The starting design is a 63-residue minibinder that lays two helices against the strands of its target, a DUF6314 domain-containing protein.

Target sequence: MGGGPTGHRGQPGRWRLERDLLDRSDGTRGTFSGVVLFTPTDDGGLDLREEGTMHWPSFTGPASREYVLKRAPRPDALDVFFPDGRPFHRMSFTPDASLDSHWCDPDTYRVSYTRQGPDQFSFSWDVTGPRKDLLLVSHLERIPA

Starting binder: MFLSKFSSNLTESEKREINKLVAEIAIQIVEDAEDEGKDLNDKEVQLDILEEWIAVALELYSL

The predicted pose of the binder on its target:
Amino acid sequence: MGGGPTGHRGQPGRWRLERDLLDRSDGTRGTFSGVVLFTPTDDGGLDLREEGTMHWPSFTGPASREYVLKRAPRPDALDVFFPDGRPFHRMSFTPDASLDSHWCDPDTYRVSYTRQGPDQFSFSWDVTGPRKDLLLVSHLERIPA
Amino acid sequence: MFLSKFSSNLTESEKREINKLVAEIAIQIVEDAEDEGKDLNDKEVQLDILEEWIAVALELYSL
């Protein structure tokens, strides 16, 4: 029954995360380097925790964040909570075609996703406009269990 | 906290725009897994897809 040194447990995913932000509005660059841990929760949800180091021109120091994700009442969505239980946001993985009203958002959002291999992926958020003008690039590489 | 200067409130229409984009990315992640020959009935594959999608989707919402 003994497992190998890796891979046999229902262990949460462990990822190395490298994040790079260019704020085009003022030319500021920041980076984050750390790990992301996904851990199942007792009620069938998922805990996400990021820990690492951020680098800005005038500051280098620790950074972390944590959220709890649970199935929403809708089958196609997850509810995101802060660790203290306050609701944060609902994320959907199906398009909502019923939201076709006109709206005047000043900023434009674009996303890209690329898988470089079985254990590596990258994505970017490119936001252009008068309120935000940034490029956020993230690269994740699985850390073997 | 890394991007706390961008932790302003998203408008409802921005949230809808972002939701549409991340839903499209979910489809792409699944299609890439199929193209790589992965078994979508495998629970480890399903968890990998979910983690990748959460990482992309939550990036801006949690900023």

Helix 1 runs past the target's Tyr109, Val111 and Tyr113, while helix 2 meets a hydrophobic surface that includes target Phe38, Met91 and Phe123. The binder's N-terminal loop rests near target Leu21 and Trp56. All structures here are computed, and every effect on binding is a prediction, not a measurement.

## Variant 1

Q: What does N19S+K38E+E51Y do to the starting design?

A: It is predicted to boost binding, and the variant becomes the current lead. Binder Glu38 turns a like-charge pairing with target Arg115 into a salt bridge. On helix 2, Tyr51 trades hydrogen bonds to target Gly13 and Trp15 for packing against Gly13 and Leu46, while keeping Phe38. Either could help; binder Ser19 makes no lasting contact.

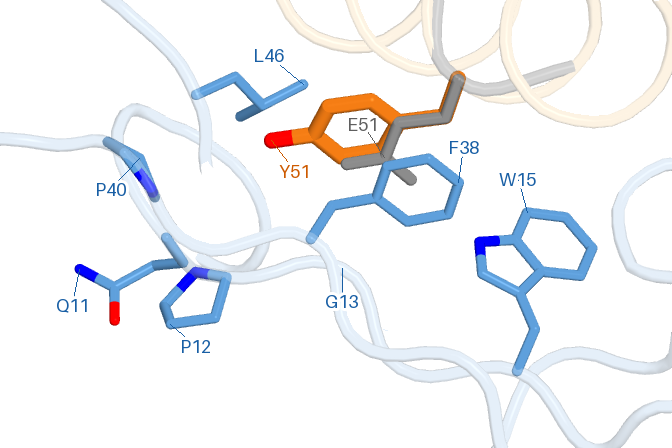
E51Y near target Gly13, Phe38 and Leu46, with the old side chain gray, the new one orange and target residues blue. Throughout, dashed lines are the polar contacts of just the one model drawn; the text goes by what most predictions agree on, which may be fewer bonds.

## Variant 2

Q: How does F2N+F6K+A57Y compare?

A: Predicted binding is about the same, so the current lead stays. Replacing both loop phenylalanines removes their packing around target Leu21, while binder Tyr57 adds a hydrogen bond to target His89. The effects may cancel, or the loop packing may matter little.

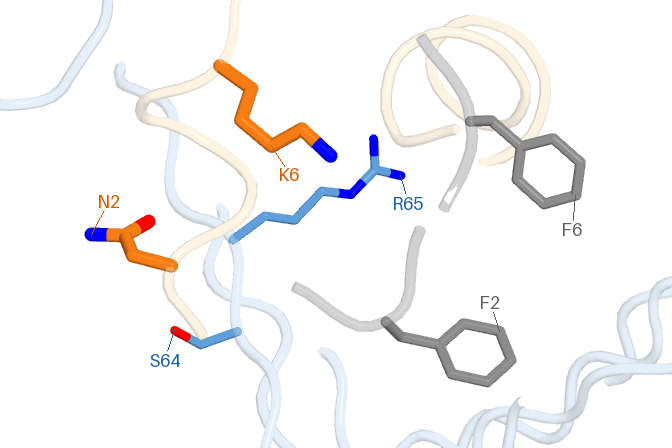
F2N+F6K near target Ser64 and Arg65, with the old binder overlaid on the new pose.

## Variant 3

Q: What about F2N+Y61T?

A: This variant underperforms badly in silico. On helix 2, Thr61 hydrogen-bonds to target Arg65 and Tyr67 but loses the tyrosine's packing against His89 and Met91. F2N was tolerated in different company, so the missing ring at binder position 61 is the likelier cause.

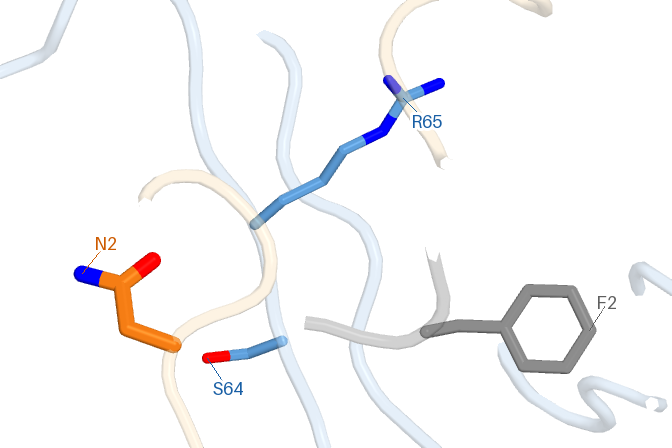
F2N beside target Ser64 and Arg65, with the old binder overlaid on the new pose.

## Variant 4

Q: How does V22F+A57S+Y61R fare?

A: Predicted binding is much weaker. Binder Arg61 still reaches target Phe88 and His89, but it and binder Ser57 largely let go of target Met91. Helix 1's new Phe22 touches that methionine, apparently without making up the difference.

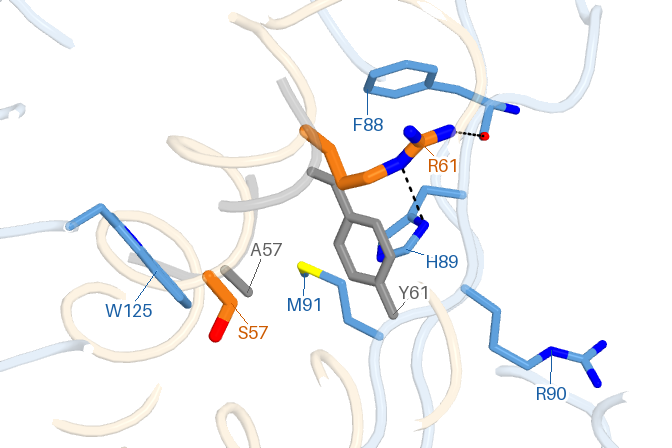
Y61R+A57S with target Phe88, His89 and Met91.

## Variant 5

Q: What follows from F2Y+F6Y+E14F?

A: The trio is predicted to diminish binding sharply. Binder Tyr2 packs less widely than before, although Tyr6 gains a hydrogen bond to target Asp23. On helix 1, Phe14 cannot reproduce glutamate's hydrogen bond to target Tyr109 or salt bridge to Lys132, a plausible source of the loss.

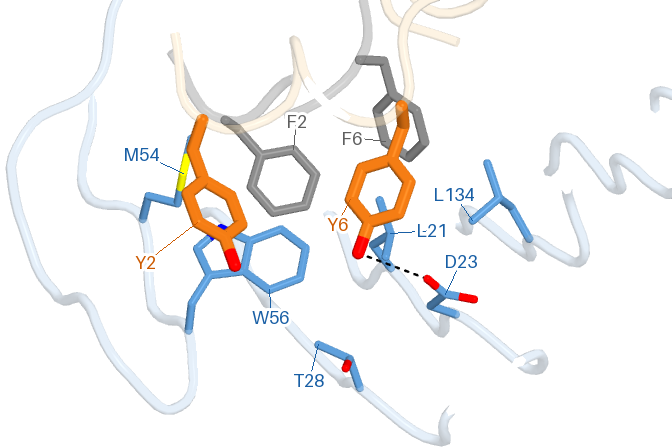
F2Y+F6Y near target Leu21, Asp23 and Trp56, with the old binder superimposed on the new pose.

## Variant 6

Q: What does E17N+A23M do in helix 1?

A: It underperforms in silico. Binder Asn17 exchanges packing against target Tyr109 for a hydrogen bond to Asp105, and binder Met23 adds contact with target Phe93. The bridge from binder Glu14 to target Lys132 also disappears, which may contribute.

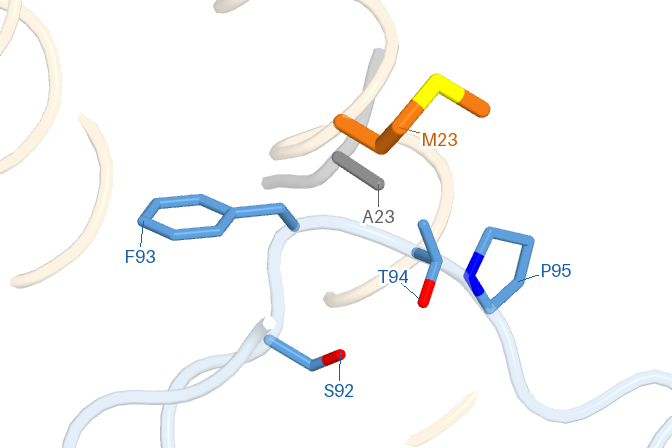
A23M beside target Phe93, Thr94 and Pro95.

## Variant 7

Q: Does F2L+K5R+E17M change the picture?

A: Predicted binding holds level, and the edits are not kept. Binder Arg5 preserves a salt bridge to target Asp23, and binder Met17 still lies against target Tyr109. The loop's Leu2 touches only target Ala63, suggesting that phenylalanine's broad packing is dispensable.

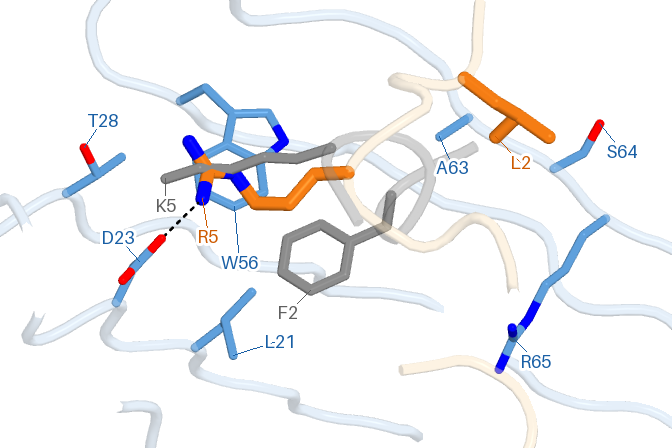
F2L+K5R near target Asp23, Trp56 and Ala63, with the old binder overlaid on the new pose.

## Variant 8

Q: What is the effect of E14L+R16S?

A: Predicted binding is far weaker. Binder Ser16 retains contact with target Leu99. Binder Leu14 touches target Tyr109 but forfeits the hydrogen bond to it and the bridge to Lys132. As with E14F, hydrophobic contact seems a poor substitute for these polar links.

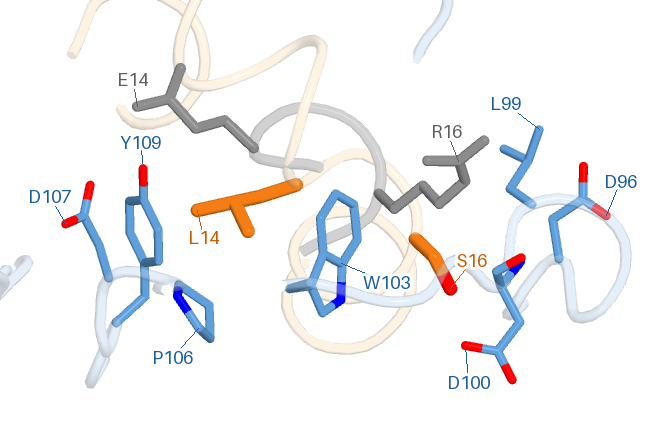
E14L+R16S with target Leu99, Asp100 and Tyr109.

## Variant 9

Q: How does helix 1 take I29V+A33D?

A: The variant greatly underperforms in silico, and no reliable bound arrangement emerges. In the current lead, binder Ile29 rests on target Tyr113 and binder Ala33 grazes target Arg115. Shortening one or charging the other may upset that fit, but there are no dependable new contacts to check.

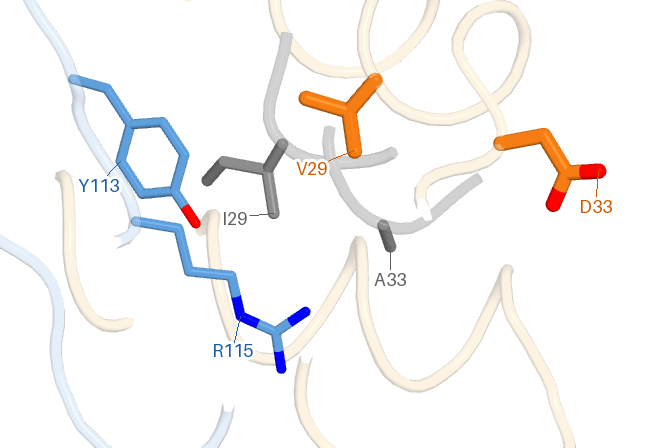
I29V+A33D near target Tyr113 and Arg115, with the variant placed on the earlier design's pose.

## Variant 10

Q: What happens with F2W+L3H in the N-terminal loop?

A: It roughly ties in silico, leaving the current lead in place. Binder Trp2 covers much the same patch as phenylalanine, and binder His3 settles against target Arg65. Larger aromatic bulk brings no evident benefit here.

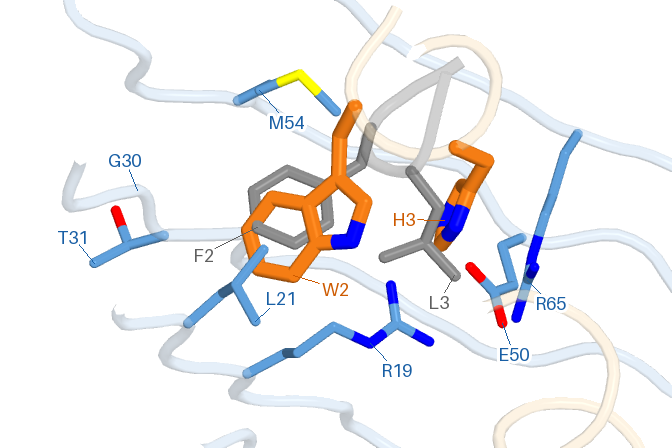
F2W+L3H with target Arg19, Leu21, Met54 and Arg65.

## Variant 11

Q: And L50R+L58M in helix 2?

A: This pair is predicted to diminish binding greatly. The contacts do not explain why: binder Met58 keeps leucine's partners and adds target Val80, while binder Arg50 packs against target Leu78. A charge beside a hydrophobic surface, or methionine's flexibility, could be costly.

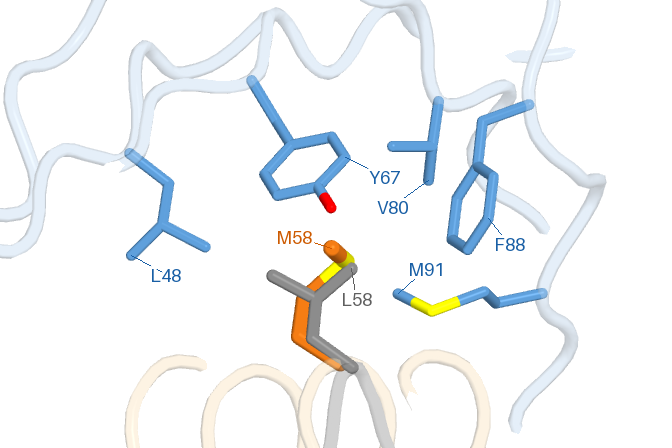
L58M among target Leu48, Tyr67, Val80, Phe88 and Met91.

## Variant 12

Q: Where does V56F+L58F land?

A: Its predicted binding is much weaker. Binder Phe56 adds contacts with target Val111 and Trp125, whereas binder Phe58 gains target Val80 but loses Phe88 and Met91. Two new rings may be too bulky for helix 2 to seat as before.

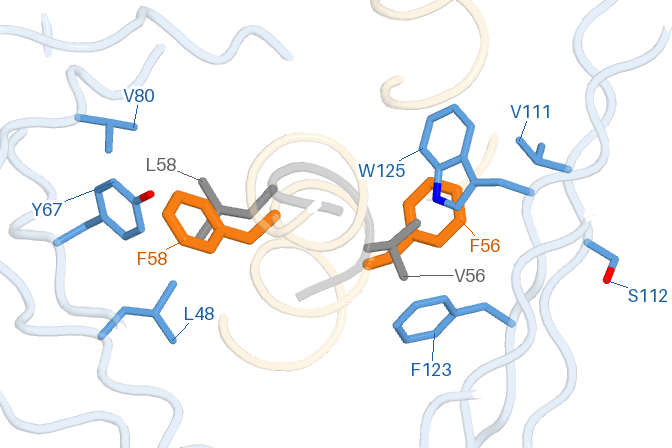
V56F+L58F with target Tyr67, Val80, Phe123 and Trp125.

## Variant 13

Q: What comes of Q28D+L47D?

A: It underperforms in silico. Binder Gln28 and Leu47 only brush target Tyr113 and Gln11, respectively, and neither aspartate gains a partner. The cost may be indirect, since binder Glu14 loses its bridge to target Lys132 and binder Ile18 leaves target Trp125.

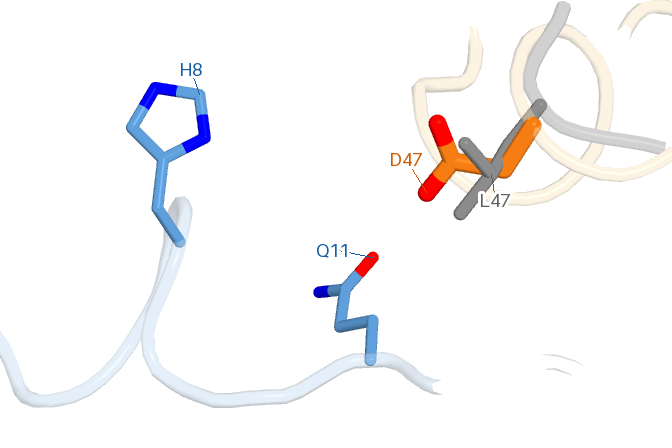
L47D near target His8 and Gln11.

## Variant 14

Q: How does A23M+E52D perform?

A: Predicted binding is far weaker, with no trustworthy placement of the binder. In the current lead, binder Glu52 hydrogen-bonds to target Tyr113, bridges to Arg115 and lies against Phe121. Aspartate may be too short for that, though A23M, beside target Pro95, also appeared in a weaker variant.

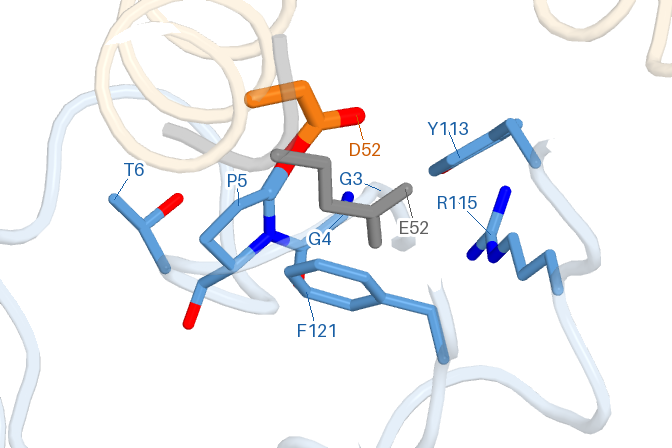
E52D with target Tyr113, Arg115 and Phe121.

## Variant 15

Q: What does E52R+L63M do?

A: It outperforms in silico and becomes the current lead. Binder Arg52 keeps the contacts with target Tyr113 and Phe121 and adds a hydrogen bond to the Pro118 backbone, despite like charges at Arg115 and Arg142. Reach may matter more than charge here. At the binder's tip, Met63 gains target Arg19 but loses Trp125, Lys132 and Leu134. Neither edit is tested alone.

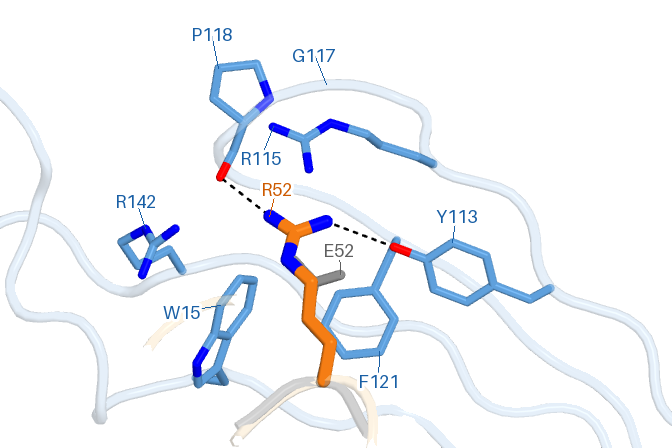
E52R among target Tyr113, Arg115, Pro118 and Phe121.

## Variant 16

Q: How do three valines, A23V+I25V+R52V, compare?

A: They are predicted to diminish binding. Binder Val52 still touches target Tyr113 and Phe121 but cannot form arginine's hydrogen bonds. On helix 1, Val23 loses target Thr94 and Pro95, and Val25 loses target Val111. Any of these losses could contribute.

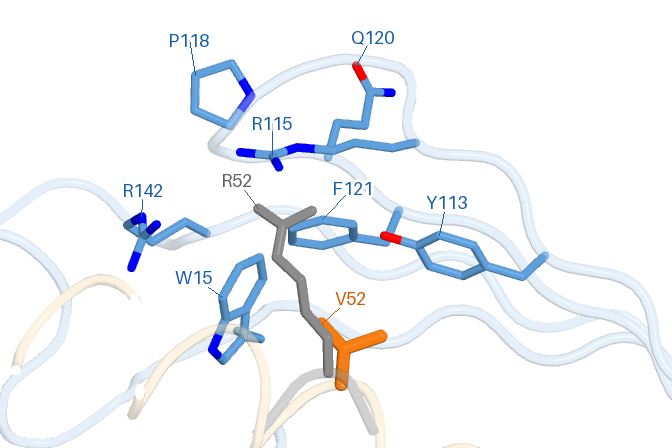
R52V with target Tyr113, Pro118 and Phe121.

## Variant 17

Q: What about F2A+Y61F?

A: Predicted binding is essentially unchanged, so the current lead stands. Binder Phe61 packs against target Phe88 and His89 as tyrosine does, suggesting that the ring matters more than its hydroxyl. Binder Ala2 has no stable contact, another sign that this loop position is forgiving.

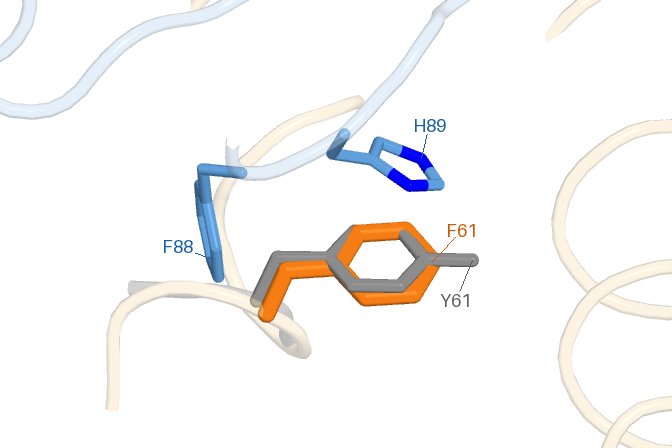
Y61F beside target Phe88 and His89.

## Variant 18

Q: How does helix 2 take A55M+L60G?

A: Predicted binding is stronger, making this the current lead. Binder Met55 keeps alanine's contacts with target Phe121 and Phe123 and extends to Val36, Phe38 and Leu140. Binder Gly60 gives up target Tyr109 and only grazes Trp125. Filling the hydrophobic pocket plausibly outweighs that loss, though the edits are not separated.

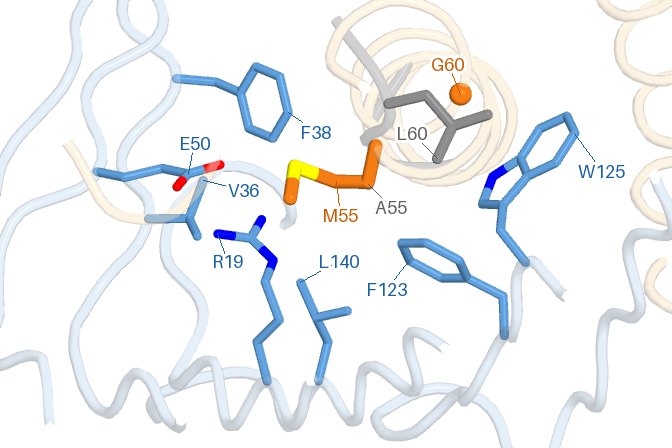
A55M+L60G with target Val36, Phe38, Phe123, Trp125 and Leu140.

## Variant 19

Q: What results from I18F+I25W?

A: The variant underperforms by a wide margin in silico. Binder Ile18 had rested on target Tyr109 and Trp125, and binder Ile25 on target Val111 and Tyr113. Neither replacement holds a contact, suggesting that the large rings displace helix 1.

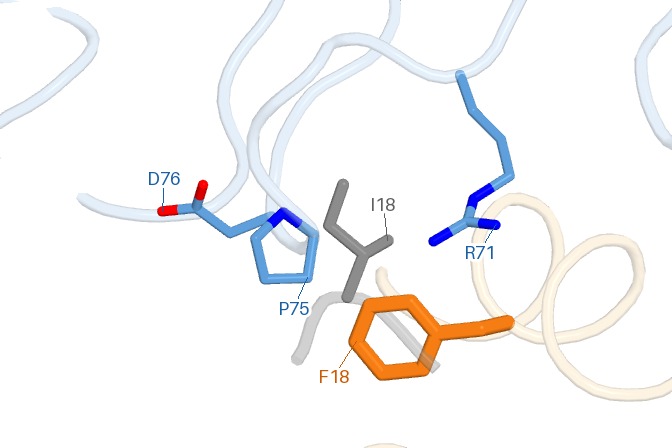
I18F near target Arg71, Pro75 and Asp76, with the old binder superimposed on the new pose.

## What this target wants

The best design overall is variant 18, which carries N19S+K38E+E51Y+E52R+A55M+L60G+L63M. It has a confidently modelled interface and far stronger predicted binding than the start.

Final binder: MFLSKFSSNLTESEKREISKLVAEIAIQIVEDAEDEGEDLNDKEVQLDILYRWIMVALEGYSM

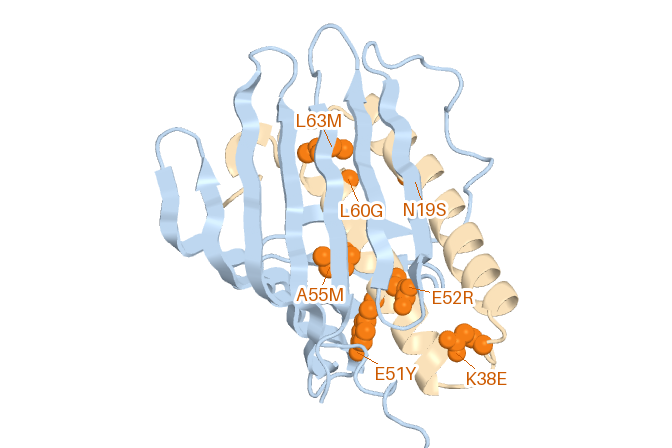
The whole final complex, with the target pale blue, the binder pale orange and side chains that differ from the start as orange spheres.

Because the edits come in groups, preferences at single positions are inferences. On binder helix 2, the predictions favor well-fitted hydrophobic packing: Tyr51 against target Phe38 and Leu46, Met55 in the neighboring pocket, and Val56 and Leu58 left as they are. Binder position 61 appears to need an aromatic ring against target Phe88 and His89, and position 52 a long side chain that can hydrogen-bond to target Tyr113.

Elsewhere on the binder, they favor isoleucines at 18, 25 and 29, a small Ala23, Glu14 facing target Tyr109 and Lys132, and Glu38 facing target Arg115. Binder position 2 accepts many sizes.

The predictions argue against hydrophobic replacements for binder Glu14, short side chains at 52, removing the ring at 61, and paired aromatics at 18 and 25 or at 56 and 58. New charges at binder positions 28, 33, 47 and 50 also appear only in variants with weaker predicted binding.